Designing a nanobody against a molybdopterin-dependent oxidoreductase

The starting design is a 116-residue nanobody (VHH) that lies against its target with all three CDR loops and part of its framework. The target is a molybdopterin-dependent oxidoreductase from an Actinomycetes bacterium, possibly a single domain of it. All structures are models, and the effect of each change on binding is computed rather than measured.

Target sequence: MAELRALPATVGFGGWKNSLGNITAPREYRGAALQTLLDLVGGGSAVTVVASDGYRQDLSPDELRGLVATYRPNNGEPTDDIDGAVTPVVAYELRGGAVGQQEGGPLRIAFLSPSADQVTDSWLWVKFVSVIEVR

Starting nanobody: QVQLVESGGGLVRTGGSLRLSCAASGSISGIDGMKWYRQAPGLQREWIATISYEGNTKYASSVEGRFTGSRENEETVYLYLNNLEPEDTAVYYCEVDDWEDDTQYWGQGTQVTVSS

This is the structural model for those sequences.
Amino acid sequence: MAELRALPATVGFGGWKNSLGNITAPREYRGAALQTLLDLVGGGSAVTVVASDGYRQDLSPDELRGLVATYRPNNGEPTDDIDGAVTPVVAYELRGGAVGQQEGGPLRIAFLSPSADQVTDSWLWVKFVSVIEVR
Amino acid sequence: QVQLVESGGGLVRTGGSLRLSCAASGSISGIDGMKWYRQAPGLQREWIATISYEGNTKYASSVEGRFTGSRENEETVYLYLNNLEPEDTAVYYCEVDDWEDDTQYWGQGTQVTVSS
Repeated sequence: MAELRALPATVGFGGWKNSLGNITAPREYRGAALQTLLDLVGGGSAVTVVASDGYRQDLSPDELRGLVATYRPNNGEPTDDIDGAVTPVVAYELRGGAVGQQEGGPLRIAFLSPSADQVTDSWLWVKFVSVIEVR
Repeated sequence: QVQLVESGGGLVRTGGSLRLSCAASGSISGIDGMKWYRQAPGLQREWIATISYEGNTKYASSVEGRFTGSRENEETVYLYLNNLEPEDTAVYYCEVDDWEDDTQYWGQGTQVTVSS
């Protein structure tokens, strides 16, 4: 936890769209980029995110690089009209405070861009992150 | 508010099978996945299965190959427990996340006891 906050921080906006089309609008998060974590352990091309409750989610090399589908926050339609790139992070702050338990904290995966202009598939946003397994 | 009710637990011998069900009610529109957890005595609650809205399944390694989840409809999922072992003794819970803020809603659980 304290070591994560000592790494270079990424601040940005992200939200999600579930498989039924429901949208959670972008909110501001702060975290450590997954790529920074990979660099610390000597590289790797893909990860498995392991939650404290035992849930596991693989992220592909493309997903780890932020090459994921992005959708308009207001209607959920696909878009490539976003400011900058999407950066996947392990988020430890939401709107300047701790990520609460009900918000998937204290650590969750977030997909962030510089402006509040996109949401990504909700399954990417793993809650309760405890281990990042690098492959 | 979402209410979840698990049922189908009971006492079975090693090697036996059970079918658990989870029924959701209340404000369930927009909920796209239902999950199964269990809590053995003295341990923390652990995730064991996810059944997506589309009926796709994912399992914890401890139960893969023995447990099978399925979705009957928007409100109801099942968990088939096969080849049960004493280590599977636990209270089994279903859980859904609120689509808007990820709040977890839990049922009150159903006890599964596997005897030698």

Numbering runs sequentially along each chain, with no antibody scheme. In CDR1, the G30 backbone hydrogen-bonds to target N18 and N22, and D32 sits against target N18, S19 and L20. In CDR2, Y53 rests on target L20, while K58 reaches the target strand from Y55 to Q57. Framework residues Y37, Q44 and W47 meet the target from S52 to Y55. In CDR3, W99 lies over target N22 and I23, with backbone hydrogen bonds to target W16 and T24, while D97 and D102 pair with target K127 and R108, respectively. Each mutant is built on the running best and compared with it, beginning with this design.

The first mutant is D102Y, in CDR3. Besides its salt bridge with target R108, the aspartate lies against target W16 and K127 and hydrogen-bonds to that lysine through its backbone. The replacement is predicted to be very damaging. The mutant cannot be placed reliably on the target, plausibly because tyrosine removes the charge that pairs with the arginine and needs far more room.

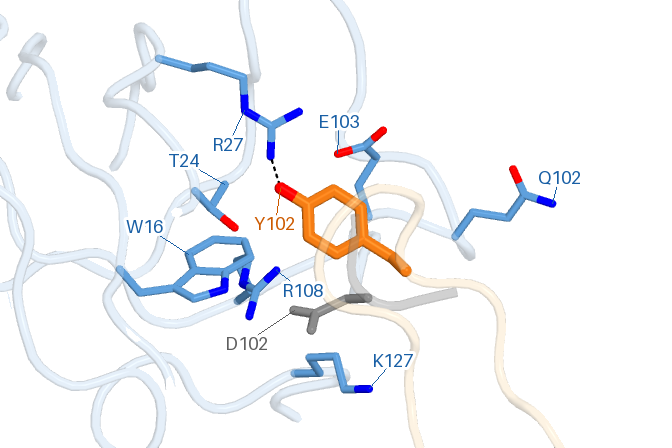
Binder D102Y near target W16, R108 and K127, with the old side chain in gray, the new one in orange and target residues in blue. Throughout, dashed lines are the polar contacts of just the one model drawn; only those that persist from model to model count as bonds in the text.

The next mutant combines K58D in CDR2 with D97A in CDR3. The lysine hydrogen-bonds to target Y55, Q57 and the R56 backbone, and the aspartate forms a salt bridge with target K127. Predicted binding is greatly reduced, and no dependable pose emerges. Both replacements remove side chains that make polar contacts, so either could be responsible.

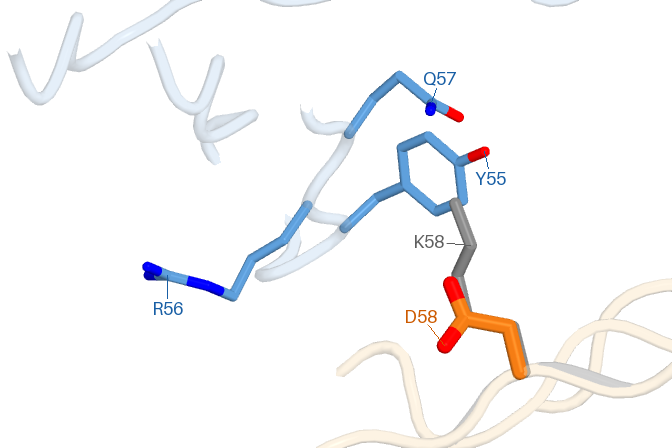
Binder K58D beside target Y55, R56 and Q57.

D101R reverses the charge of a CDR3 residue that only grazes target Q102 and E103. The result is a large predicted loss, with no settled position for the nanobody. Such light contacts do not explain it. The aspartate may help to shape CDR3, or its charge may suit a patch that includes target R108 and K127.

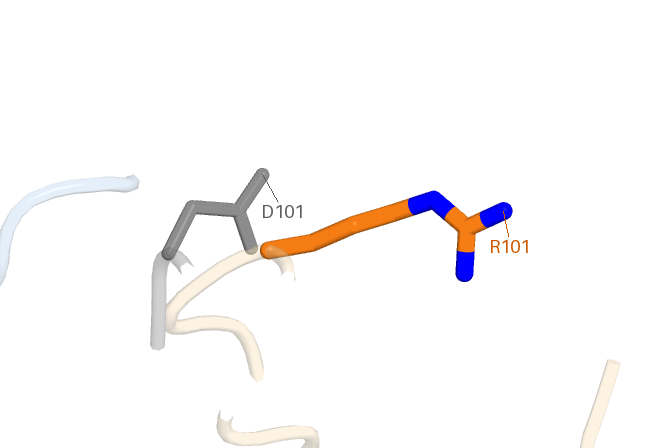
Binder D101R, with no target residue near enough to be drawn.

In CDR1, D32Y replaces an aspartate that touches target N18 and L20 and hydrogen-bonds to both the side chain and backbone of target S19. This mutant is a far poorer predicted binder. Its placement is uncertain, but a bulky ring probably cannot reproduce the close hydrogen bonds to this target loop.

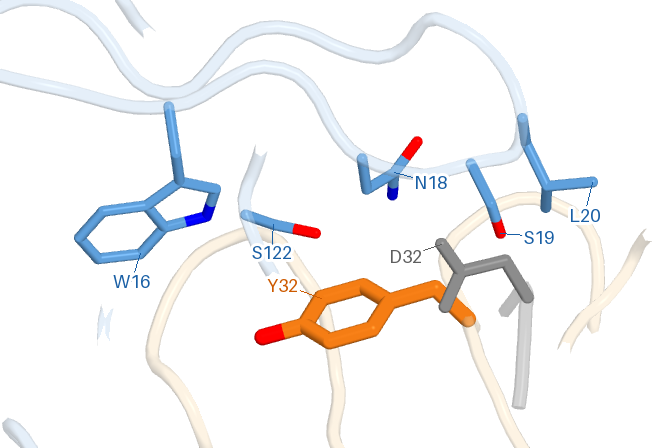
Binder D32Y with target W16, N18, S19, L20 and S122.

D32N turns the same aspartate, the partner of target S19, into a neutral amide of nearly equal size. The modelled interaction gets much weaker, again without a reliable pose. Bulk alone therefore seems not to be the problem at this position, which may need the negative charge or both accepting oxygens of the carboxylate.

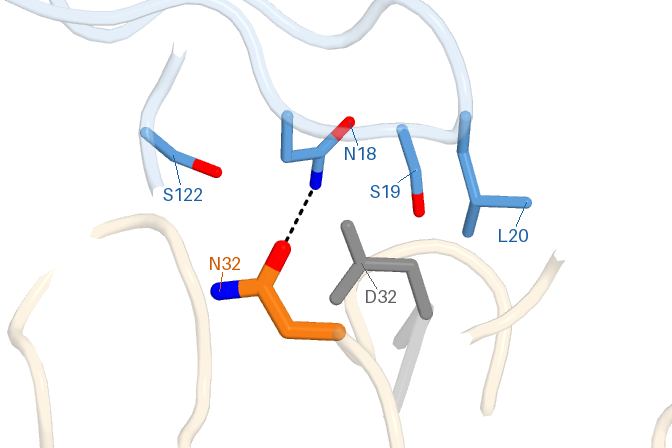
Binder D32N with target N18, S19, L20 and S122.

D102E adds one methylene to the CDR3 acid that contacts target W16, R108 and K127. Predicted binding is greatly improved, and this mutant becomes the running best. The glutamate keeps the salt bridge with target R108 and still lies against target W16. It gives up the contacts with target K127, and binder Q104 no longer rests on target F128. Since no new partner appears, the likely reason is geometric: a longer acid may reach the arginine with less strain on the loop.

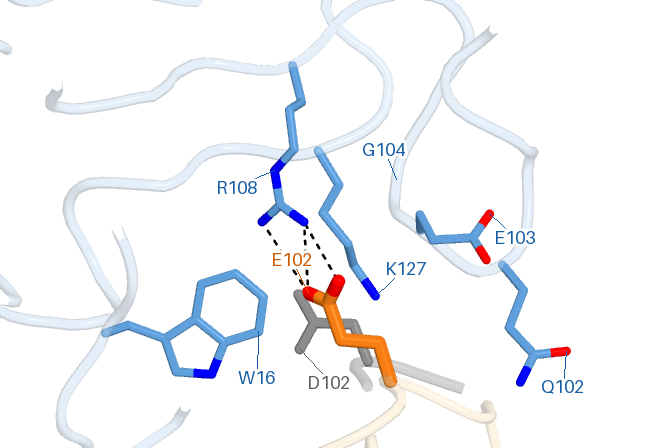
Binder D102E among target W16, E103, R108 and K127.

With D102E carried forward, the next mutant adds I31F in CDR1 and E54N in CDR2. The isoleucine only brushes target L20, and the glutamate just reaches target S19. The pair is predicted to be strongly damaging. Binder F31 makes no more of target L20 than its predecessor, binder N54 has no consistent contact, and the binder W99 backbone loses its hydrogen bond to target W16. The rigid ring or the lost charge may shift how the loops sit, but their effects cannot be separated.

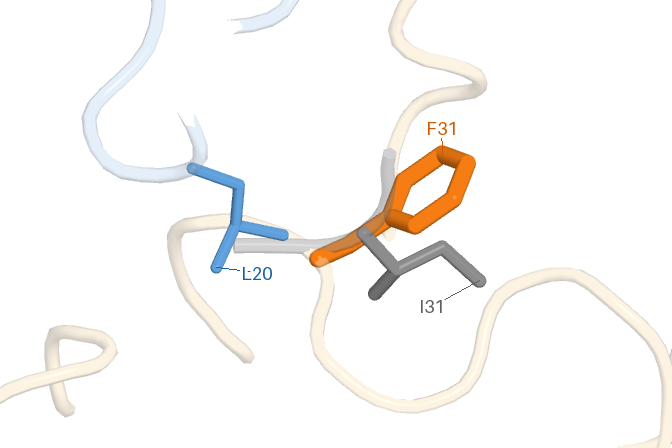
Binder I31F next to target L20.

D101I puts a branched hydrophobic residue in place of the CDR3 aspartate, which in the running best makes only glancing contact with target Q102. The modelled interaction gets far weaker, and the complex has no trustworthy pose. As with arginine here, the cause is probably indirect, through loop shape or lost negative charge.

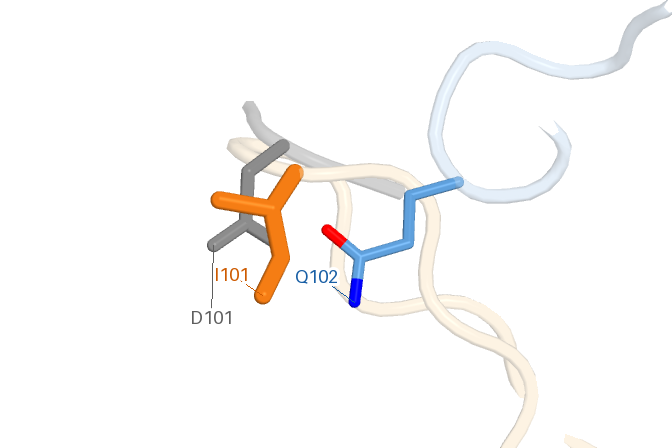
Binder D101I next to target Q102.

D32V changes the CDR1 aspartate, which now rests against target N18 and hydrogen-bonds to target S19. A large predicted loss follows, leaving the binding position unresolved. Valine has no side-chain group to make that hydrogen bond, which fits the suggestion from tyrosine and asparagine that the carboxylate matters.

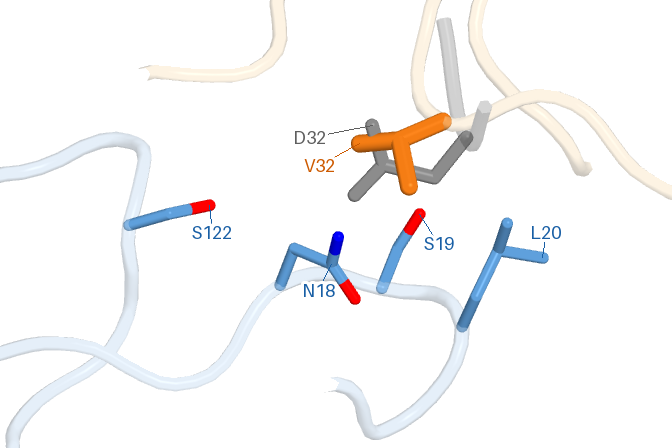
Binder D32V facing target N18, S19, L20 and S122.

D101S places a small polar residue where the CDR3 aspartate skims target Q102. Predicted binding is reduced, though less severely than with arginine or isoleucine. The serine keeps the same faint contact, but the backbone hydrogen bond from binder W99 to target W16 disappears. That change two residues away supports the idea that the aspartate organizes the loop, a job serine may partly manage.

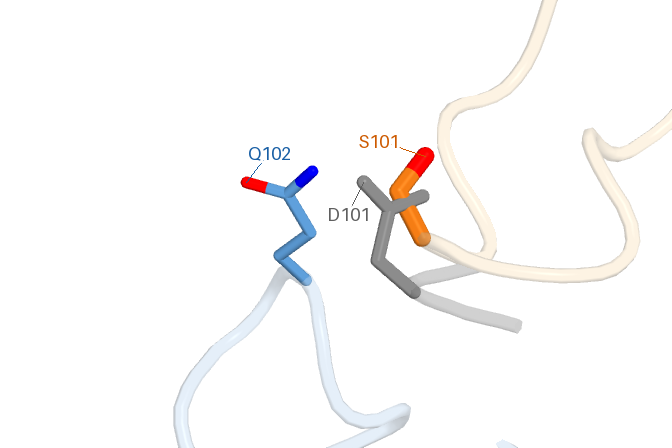
Binder D101S next to target Q102.

Another mutant pairs D32E in CDR1 with K58N in CDR2. The aspartate contacts target N18 and S19, and the lysine hydrogen-bonds along target Y55 to Q57. It is a much poorer predicted binder and cannot be positioned with confidence. Glutamate keeps the charge but may be too long for its site, while asparagine may be too short to reach the strand. Either or both could account for the result.

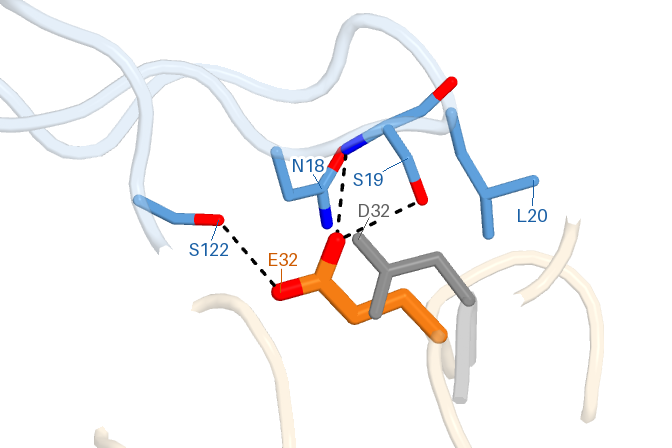
Binder D32E facing target N18, S19, L20 and S122.

I31M in CDR1 comes together with T50V in CDR2. The old residues make only marginal contacts, with target L20 and Y55 respectively. The combination is predicted to be advantageous, and both replacements join D102E in the running best. The methionine settles against target W16 and S122, and its backbone hydrogen-bonds to that serine, while the valine stays at the fringe of target Y55. Elsewhere, binder S29 gains a hydrogen bond to target N18, binder K35 comes against target Y55, and binder E102 against target E103. A flexible hydrophobic chain fitting onto the tryptophan is a plausible explanation, but neither replacement is tested alone, so the predicted gain belongs to the pair.

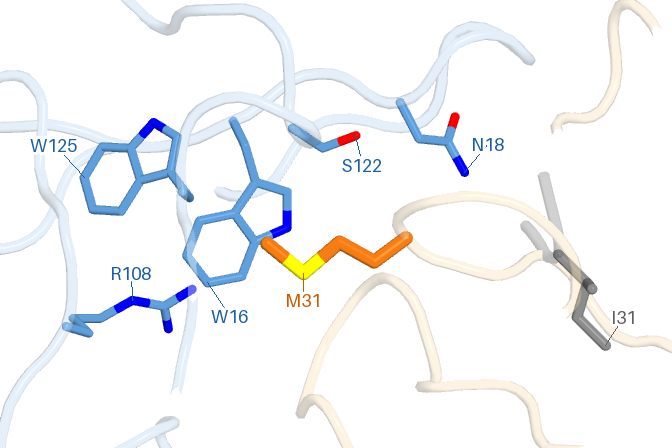
Binder I31M with target W16, N18, R108, S122 and W125.

On this new background, S29R in CDR1 is combined with E102K in CDR3. The serine hydrogen-bonds to target N18 and N22, and the glutamate touches target W16 and E103 while pairing with target R108. Predicted binding is sharply reduced, with no convincing pose. Lysine would put a positive charge beside the target arginine, a likely source of repulsion, although swapping the small serine for a long charged residue may also contribute.

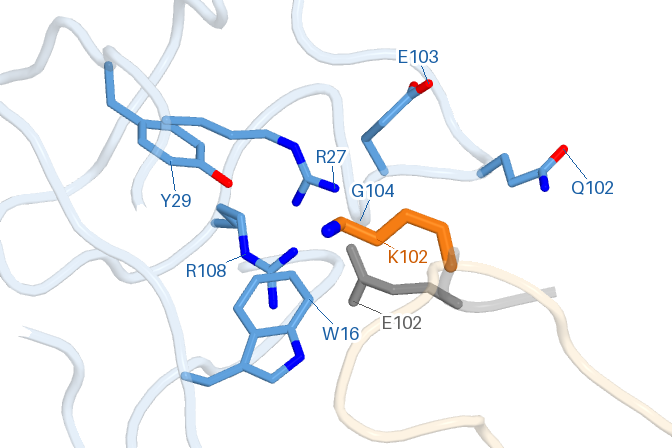
Binder E102K among target W16, Q102, E103 and R108.

D97G removes the CDR3 side chain that forms a salt bridge with target K127. The modelled interaction gets much weaker, and the nanobody has no well-defined placement. This single replacement shows that the position matters in its own right. Loss of the salt bridge is the simplest reading and also fits the earlier mutant containing D97A, though glycine may loosen the loop as well.

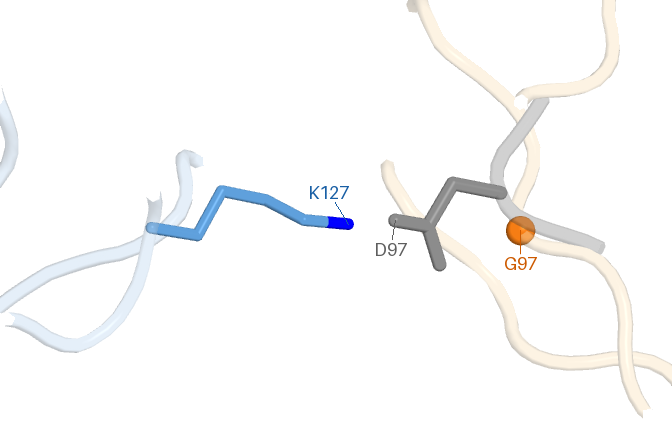
Binder D97G opposite target K127.

S29Y and K58Y bring tyrosines into CDR1 and CDR2. The serine hydrogen-bonds to target N18 and N22, while the lysine lies along target Y55 and hydrogen-bonds to it, to target Q57 and to the target R56 backbone. Together they give a large predicted loss, and no reliable contacts can be assigned. Stiff aromatic rings may fit poorly into these hydrogen-bond networks, but the share of each is unknown.

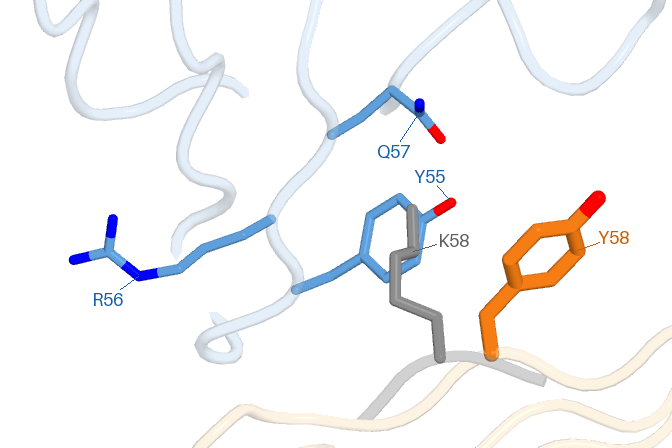
Binder K58Y beside target Y55, R56 and Q57.

The best design overall carries I31M, T50V and D102E. It is a far better predicted binder than the starting nanobody, and its interface is modelled with confidence.

Final nanobody: QVQLVESGGGLVRTGGSLRLSCAASGSISGMDGMKWYRQAPGLQREWIAVISYEGNTKYASSVEGRFTGSRENEETVYLYLNNLEPEDTAVYYCEVDDWEDETQYWGQGTQVTVSS

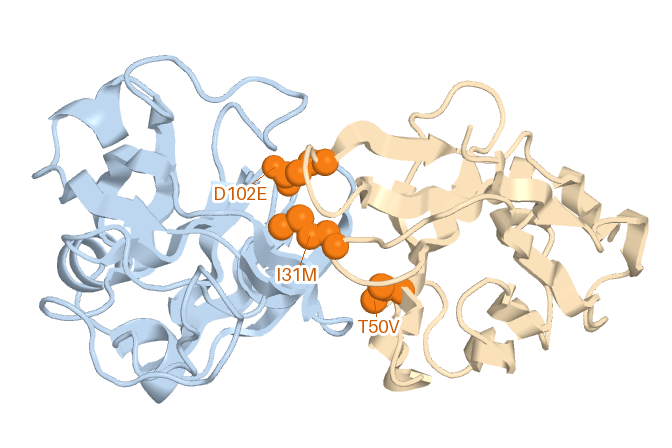
The whole final complex, with the target in pale blue, the binder in pale orange and the side chains changed by I31M, T50V and D102E as orange spheres.

Against this target, the predictions favor an acidic CDR3, with aspartate at binder position 97 for target K127 and glutamate at binder position 102 for target R108 and W16. They also favor methionine at binder position 31, against target W16 and S122, in combination with valine at 50. Aspartate is preferred at binder positions 32 and 101 over every alternative tried, even though neither is a main contact in the final model.

The rest of the modelled interface rests largely on binder Y37 and W47 around target D53, binder Y53 on target L20 and binder W99 over target N22 and I23, all aromatic residues that are never varied. The hydrogen-bonding binder residues S29 and K58 look worth keeping, although they are changed only alongside other positions. The predictions argue against neutralizing or reversing the acids at binder positions 32, 97, 101 and 102, against putting aromatic rings where polar side chains meet the target, and against assuming that a residue with little direct contact is free to change.